User: The target is flagellar assembly factor FliW from Nitratidesulfovibrio vulgaris.

Target sequence: MARQNEIEIQTRIGRQRITLDKIIHFPRGLAGFEGRHDFTLLQLREGAPFLVLQSLDDPGLGLLVADPYSFLTDYQIRVGDPEQRLLKLENIRQVAVLVTVSIPAGQPEKTALNLTGPILINHRARIGLQVPQTDASLPPQFYLHMDDANGSTTVRRKASPPAAGEDKGDVQE

Starting minibinder: MKSPFGNFVELLAKQFEKEGGSKEEFKEYFKNQGELFIPKPSDKEEAKEAKKELKEILKELEKEIEEEKKKKKQ

Backbone model:
């Protein structure tokens, strides 16, 4: 290489090499980590719906996140005009949506996607923002299929009822 | 040594322990639910490959559990 575009960082999944264009700036940080502004997404396995959102400043800070649309067809979020401006959205198709994942100690069968604090990323602008959802009808968690008495692996594609949702369909103009 | 995915699963196990769980509990969870963490297979060949990878990771978890037992025994 004539010039290095990569840096090596320490992460929760060991040492990783990333290109500088994979660094995502969070101007407001994340809930509980408001002072951490630079993150990258670490892909755990090609095509897997799970990633680690890793702080560049704190090797111990890496959140397990998931693409909720690998599991849900009806997840709708709202992104107001101020959030769209912070994300520098030219159109809503620029936004990727991620949610955090919990695996509770003592009850790992209650592994869940946390639906009320989606993390939005404009990869082109390299800006991310966590956007709290205040819709009382939105369940706070979507449980990944953990209580299968037969031992088969089934992802819950059949969440009860709400209307079909697109990640873009609830963006304000 | 370990794949990036194997390292991630080990990290999940450590996070689970930090929250009060045991590595044995996590192993049982992963045995039953590990397919949640990999791409949904599109055919029988991908399903077989996914199951093979999950079995390898379970072997690694069991090895770590046995090594931790030996260290406690001194």
């Amino acid at each position: 290489m004539a010039r290095q575009n990569e840096i090596e960082i320490q992460t929760r999944i060991g040492r990783q090499r990333i290109t500088l264009d994979k660094i995502i700036h969070f101007p407001r940080g994340l809930a509980g980590f408001e002072g951490r502004h630079d993150f990258t997404l670490l892909q755990l396995r090609e095509g897997a719906p799970f990633l680690v959102l890793q702080s560049l400043d704190d090797p111990g800070l890496g959140l397990l996140v998931a693409d909720p649309y690998s599991f849900l067809t009806d997840y709708q979020i709202r992104v107001g005009d101020p959030e769209q401006r912070l994300l520098k959205l030219e159109n809503i198709r620029q936004v990727a949506v991620l949610v955090t994942v919990s695996i509770p100690a003592g009850q790992p069968e209650k592994t869940a996607l946390n639906l009320t604090g989606p993390i939005l990323i404009n990869h082109r602008a390299r800006i991310g923002l966590q956007v709290p959802q205040t819709d009382a009808s939105l369940p706070p968690q979507f449980y990944l299929h953990m209580d299968d008495a037969n031992g088969s692996t089934t992802v819950r594609r059949k969440a009860s009822p709400p209307a079909a949702g697109e990640d873009k369909g609830d963006v304000q103009e | 040594m370990k794949s990036p995915f194997g390292n991630f699963v080990e990290l999940l196990a450590k996070q689970f322990e930090k929250e009060g769980g045991s590595k044995e509990e996590f192993k049982e969870y992963f045995k039953n639910q590990g397919e949640l963490f990999i791409p949904k297979p599109s055919d029988k060949e991908e399903a077989k490959e996914a199951k093979k990878e999950l079995k390898e990771i379970l072997k690694e978890l069991e090895k770590e559990i046995e090594e931790e037992k030996k260290k406690k025994k001194q």

All structures and binding outcomes here are computed, not measured.

The starting binder has no reliable pose to read contacts from. Will changing its leucine 11 to phenylalanine, lysine 14 to glutamate and phenylalanine 16 to tyrosine let it engage the target more strongly?

Advisor: Yes, more strongly, by prediction, making this the working design. Phe11 meets target Arg12 and Gly62, and Glu14 forms a salt bridge with that arginine. Tyr16 lies against the target's Ile103, Pro104, Ala105 and Pro108 loop, hydrogen bonding to Gly106's backbone. Charge pairing plausibly helps, but no change is isolated.

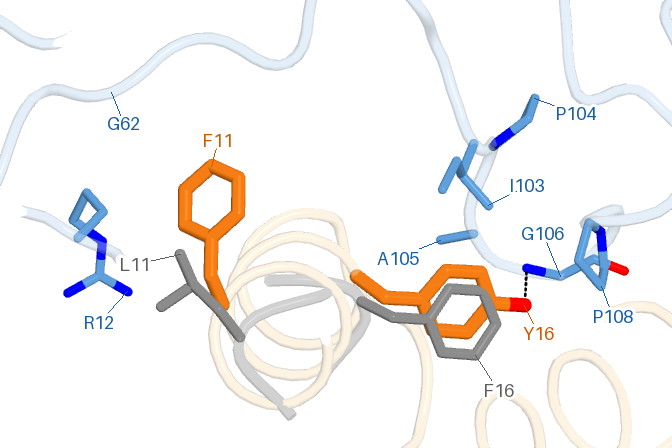
Phenylalanine 16 to tyrosine and leucine 11 to phenylalanine (old gray, new orange), with target Arg12, Gly62 and Ile103 in blue. Throughout, dashed lines are the polar contacts of just the one model drawn; some don't hold up in repeat predictions, and the text doesn't count them.

User: Binder Glu10 has no lasting contact, while Tyr16 holds that loop. Say whether glutamate 10 to lysine with tyrosine 16 to phenylalanine hurts or helps binding.

Advisor: It helps predicted binding, and both are kept. Lys10 finds no steady partner, and Phe16 retains the packing without the hydrogen bond. Contacts shift along the binder's second helix, but nothing clearly explains the gain.

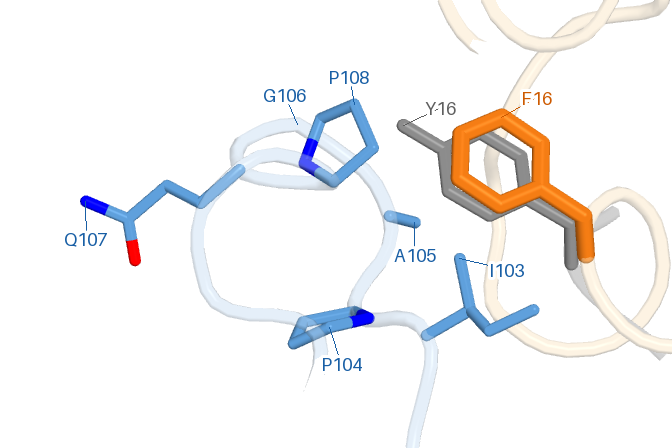
Tyrosine 16 to phenylalanine, beside target Ile103 through Pro108.

User: Binder Phe5 rests against target Arg45. Would phenylalanine 5 to tyrosine leave it binding any differently?

Advisor: Yes, more strongly in the model, so it stays. Tyr5 only grazes target Leu44, but binder Tyr29 regains packing and a hydrogen bond with target His145, so the benefit may be indirect.

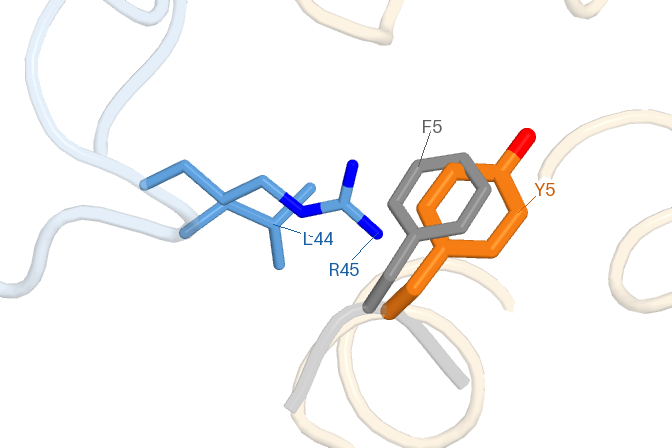
Phenylalanine 5 to tyrosine, near target Leu44 and Arg45.

User: Binder Phe16 covers the target's Ile103 loop. Would you expect phenylalanine 16 to methionine to loosen the hold?

Advisor: Yes, the predicted hold loosens greatly, leaving no reliable pose. Phe16 stays. A flexible chain probably cannot replace a broad ring against this proline-rich loop.

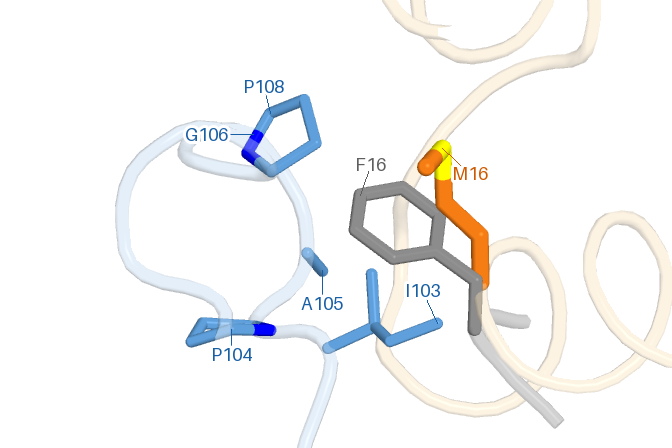
Phenylalanine 16 to methionine, with target Ile103, Pro104 and Pro108.

User: For phenylalanine 16 to tyrosine, against the same loop, which way does binding move, if at all?

Advisor: Slightly upward, by prediction, and tyrosine is kept. Its hydroxyl restores the hydrogen bond to target Gly106's backbone, the likely advantage. This suggests Lys10 drove the earlier paired gain.

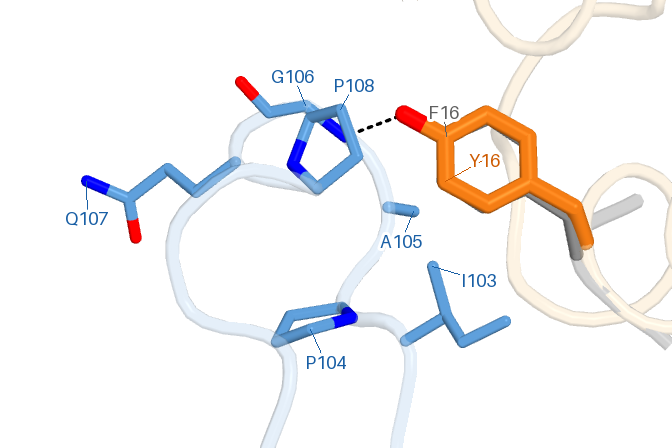
Phenylalanine 16 to tyrosine, beside target Pro104, Gly106 and Pro108.

User: Pro39, in a binder loop, touches target Arg45, Gly47 and Ala48. Can you tell me how binding shifts with proline 39 to serine?

Advisor: Predicted binding hardly shifts, and Pro39 stays. Serine keeps target Gly47 and Ala48 but loses Arg45. Contacts gained elsewhere may offset the losses.

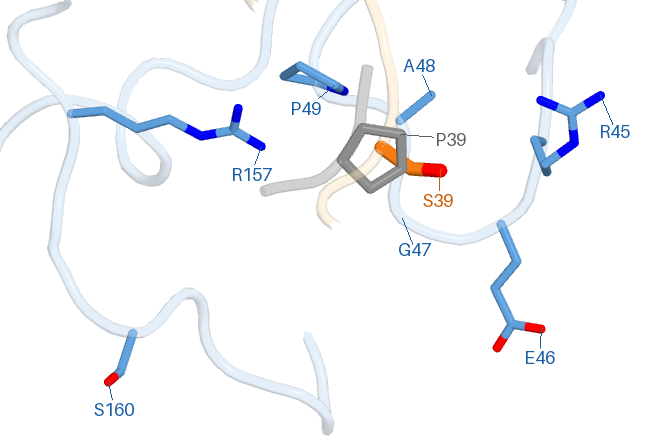
Proline 39 to serine, near target Arg45, Gly47 and Ala48.

User: Binder Pro4 grazes target Leu44, and Phe8 nestles among target Ile13, Leu44, Val52 and Leu64. Binder Gln33 touches target Thr153 and hydrogen bonds to His145. Will proline 4 to glutamate, phenylalanine 8 to leucine and glutamine 33 to phenylalanine strengthen engagement?

Advisor: No, predicted binding weakens, so none is kept. Glu4 brushes target Gln16 and Leu44, Leu8 loses target Val52 and Leu64, and Phe33 meets target His145 without hydrogen bonding. Poorer hydrophobic filling or the missing bond could be responsible.

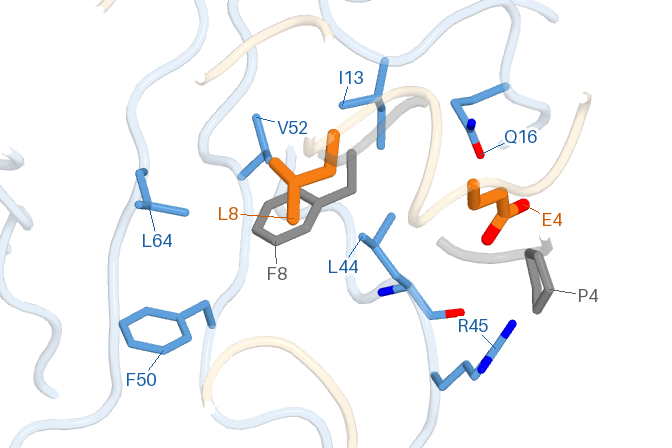
Phenylalanine 8 to leucine and proline 4 to glutamate, with target Ile13, Leu44, Val52 and Leu64.

User: Binder Asn7 touches target Ile13 and hydrogen bonds to its backbone, while Tyr16 covers the target's Ile103 loop. Does asparagine 7 to methionine with tyrosine 16 to alanine hurt or help?

Advisor: It hurts predicted binding severely, with no dependable pose, and both are dropped. Losing the ring is a likely cause, as with methionine at 16, though losing Asn7 may contribute.

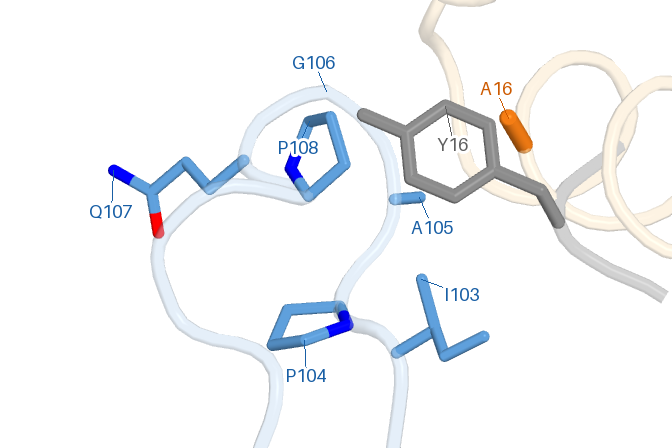
Tyrosine 16 to alanine, beside target Ile103 through Pro108.

User: Binder Phe8 fills the patch around target Val52, Glu19 skims target Ile103 through Ala105, and Pro39 meets the target's Arg45 loop. Would phenylalanine 8 to leucine, glutamate 19 to leucine and proline 39 to glutamine leave it binding differently?

Advisor: Yes, far more weakly in the model, without a trustworthy pose. The working design stands. Leu8 appears in a second setback, which casts suspicion on it without isolating it.

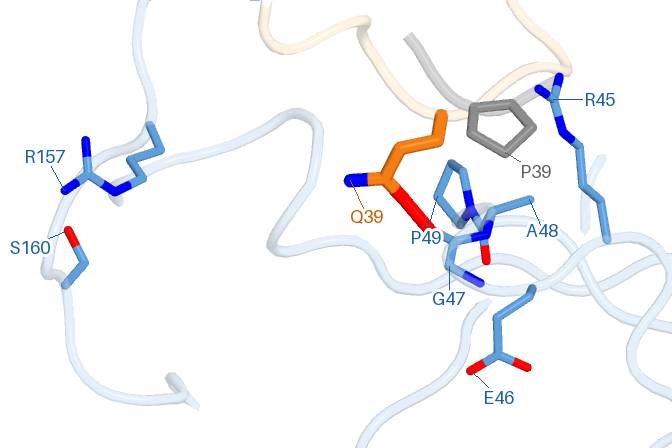
Proline 39 to glutamine, near target Arg45, Gly47 and Ala48.

User: Binder Pro4 brushes target Leu44, and Ile38's backbone hydrogen bonds to target Arg157. Would you expect proline 4 to aspartate with isoleucine 38 to methionine to loosen the hold?

Advisor: No, the predicted hold tightens slightly, and both carry forward. Asp4 still brushes Leu44, while Met38 skims target Arg45 and Pro49 without that backbone bond. These contacts don't explain the gain.

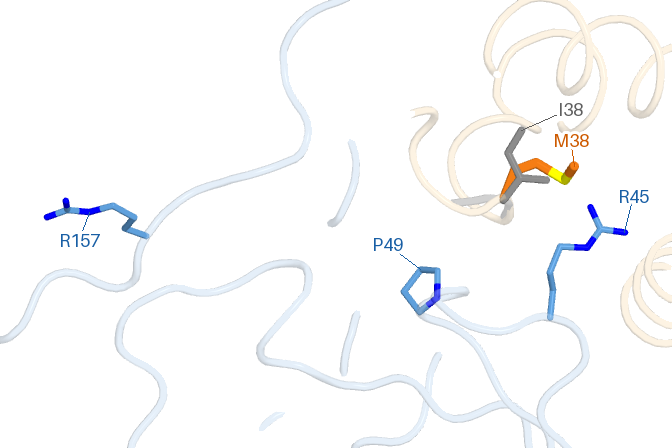
Isoleucine 38 to methionine, with target Arg45, Pro49 and Arg157.

User: Binder Phe11 contacts target Arg12, Ile13, Val52 and Gly62, and Gln33 hydrogen bonds to target His145. For phenylalanine 11 to leucine with glutamine 33 to aspartate, indicate the direction of any shift.

Advisor: Downward: predicted binding deteriorates, and neither is kept. Leu11 no longer reaches Gly62, and Asp33 touches His145 without the hydrogen bond. Either smaller side chain may lack the necessary reach.

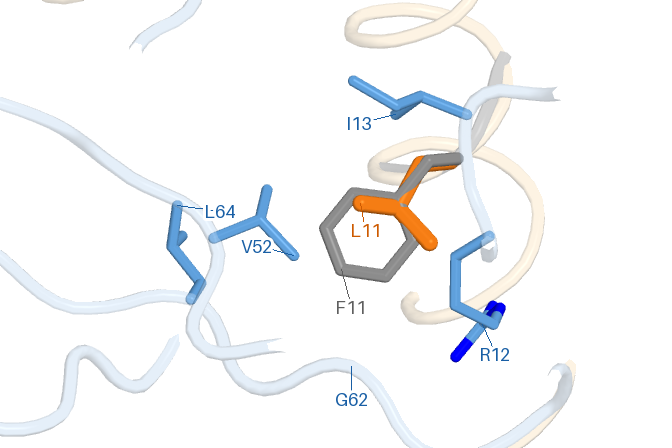
Phenylalanine 11 to leucine, among target Arg12, Ile13, Val52 and Gly62.

User: Binder Leu12 leans on target Leu64. How does binding shift, if at all, with leucine 12 to methionine?

Advisor: It doesn't shift appreciably in the model, so Leu12 stays. Methionine meets the same partner, suggesting either hydrophobic chain serves.

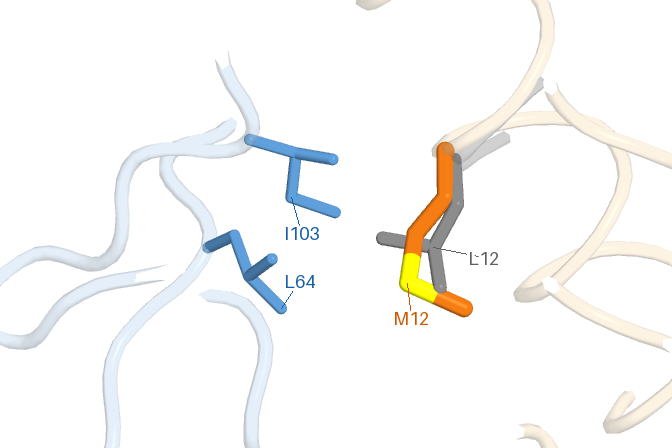
Leucine 12 to methionine, near target Leu64 and Ile103.

User: Binder Tyr5 now lies against target Leu44 and Arg45, and Asn7 against target Ile13. Will tyrosine 5 to phenylalanine with asparagine 7 to glutamine let it engage more strongly?

Advisor: No, about as strongly, by prediction, and neither is adopted. Phe5 only grazes those two partners, while Gln7 hydrogen bonds to target Gln16. The effects may cancel.

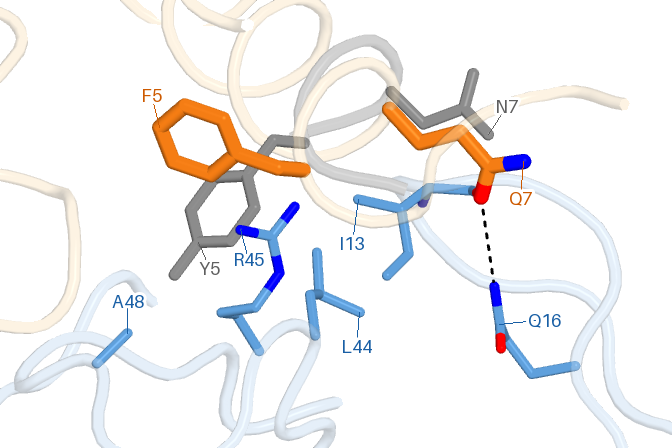
Tyrosine 5 to phenylalanine and asparagine 7 to glutamine, with target Ile13, Gln16, Leu44 and Arg45.

User: Binder Phe8 contacts target Leu44, Val52 and Leu64; Gly20 brushes target Ala105; and Leu36 meets target Phe50, Phe71, Leu144 and His145. Do phenylalanine 8 to glutamate, glycine 20 to glutamate and leucine 36 to valine hurt or help?

Advisor: Together they hurt predicted binding greatly, leaving no credible pose, and all are discarded. Burying charge at position 8 is probably costly, and valine may underfill its site, but their effects can't be separated.

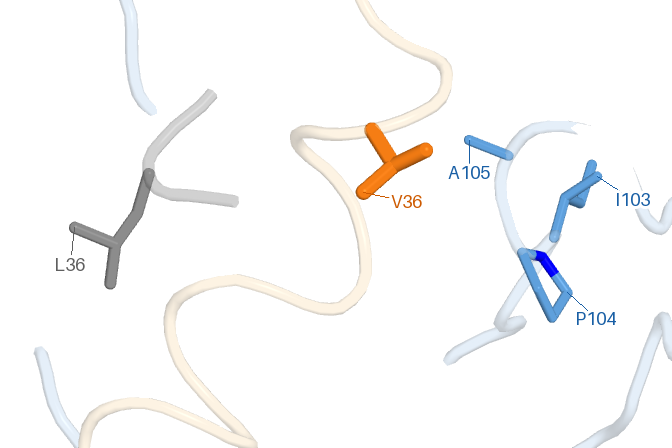
Leucine 36 to valine, with the old binder overlaid on the new pose and target Ile103, Pro104 and Ala105 drawn.

User: Binder Gln15 hydrogen bonds to target Arg12, while Ser22 has no lasting partner. Would glutamine 15 to glutamate with serine 22 to threonine leave it binding differently?

Advisor: Yes, slightly more strongly in the prediction, and both are kept. Glu15 forms a salt bridge with Arg12, and binder Leu36 gains contacts with target Val155 and Arg157. Thr22 makes no steady contact, so charge pairing is the likelier cause, though unproven.

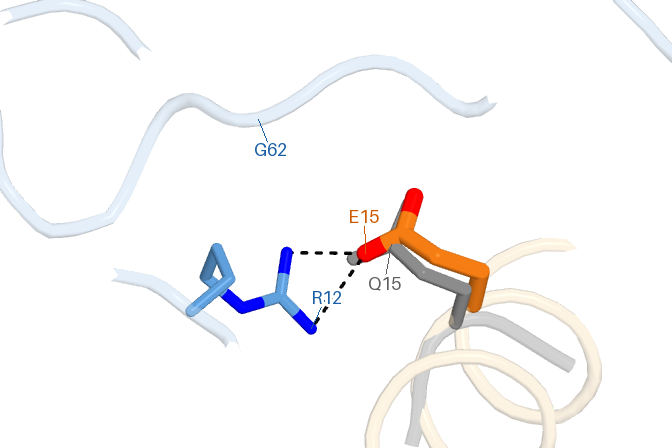
Glutamine 15 to glutamate, near target Arg12 and Gly62.

User: Which design is best overall, and what does this target want?

Advisor: The current working design, predicted to bind far better than the start, with a confidently modelled interface.

Final sequence: MKSDYGNFVKFLAEEYEKEGGTKEEFKEYFKNQGELFMPKPSDKEEAKEAKKELKEILKELEKEIEEEKKKKKQ

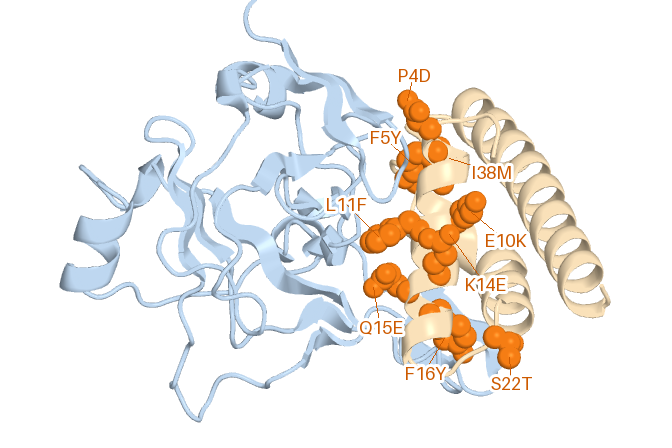
The final complex, with the target pale blue, the binder pale orange and side chains differing from the start as orange spheres.

The predictions favor a first helix with Phe8, Phe11 and Leu12 covering the target's hydrophobic patch around Ile13, Val52 and Leu64. Single changes support tyrosine at binder position 5 and an aromatic ring at 16, with tyrosine slightly ahead. Binder Glu14 and Glu15 complement target Arg12, though neither is tested alone and binder Lys18 leaves a like charge nearby.

On the second helix, they favor Tyr29 and Gln33 beside target His145, and hydrophobic Leu36 and Phe37 against target Phe50. Farther along, binder Met38's backbone bonds to target Arg157, and binder Glu53 pairs with target Arg45.

Methionine at 12 and serine at 39 appear tolerated. The predictions argue most clearly against removing the ring at 16 and, from combined changes only, against shrinking Phe8, Phe11 or Leu36, placing charge at 8, or replacing Gln33 with phenylalanine or aspartate.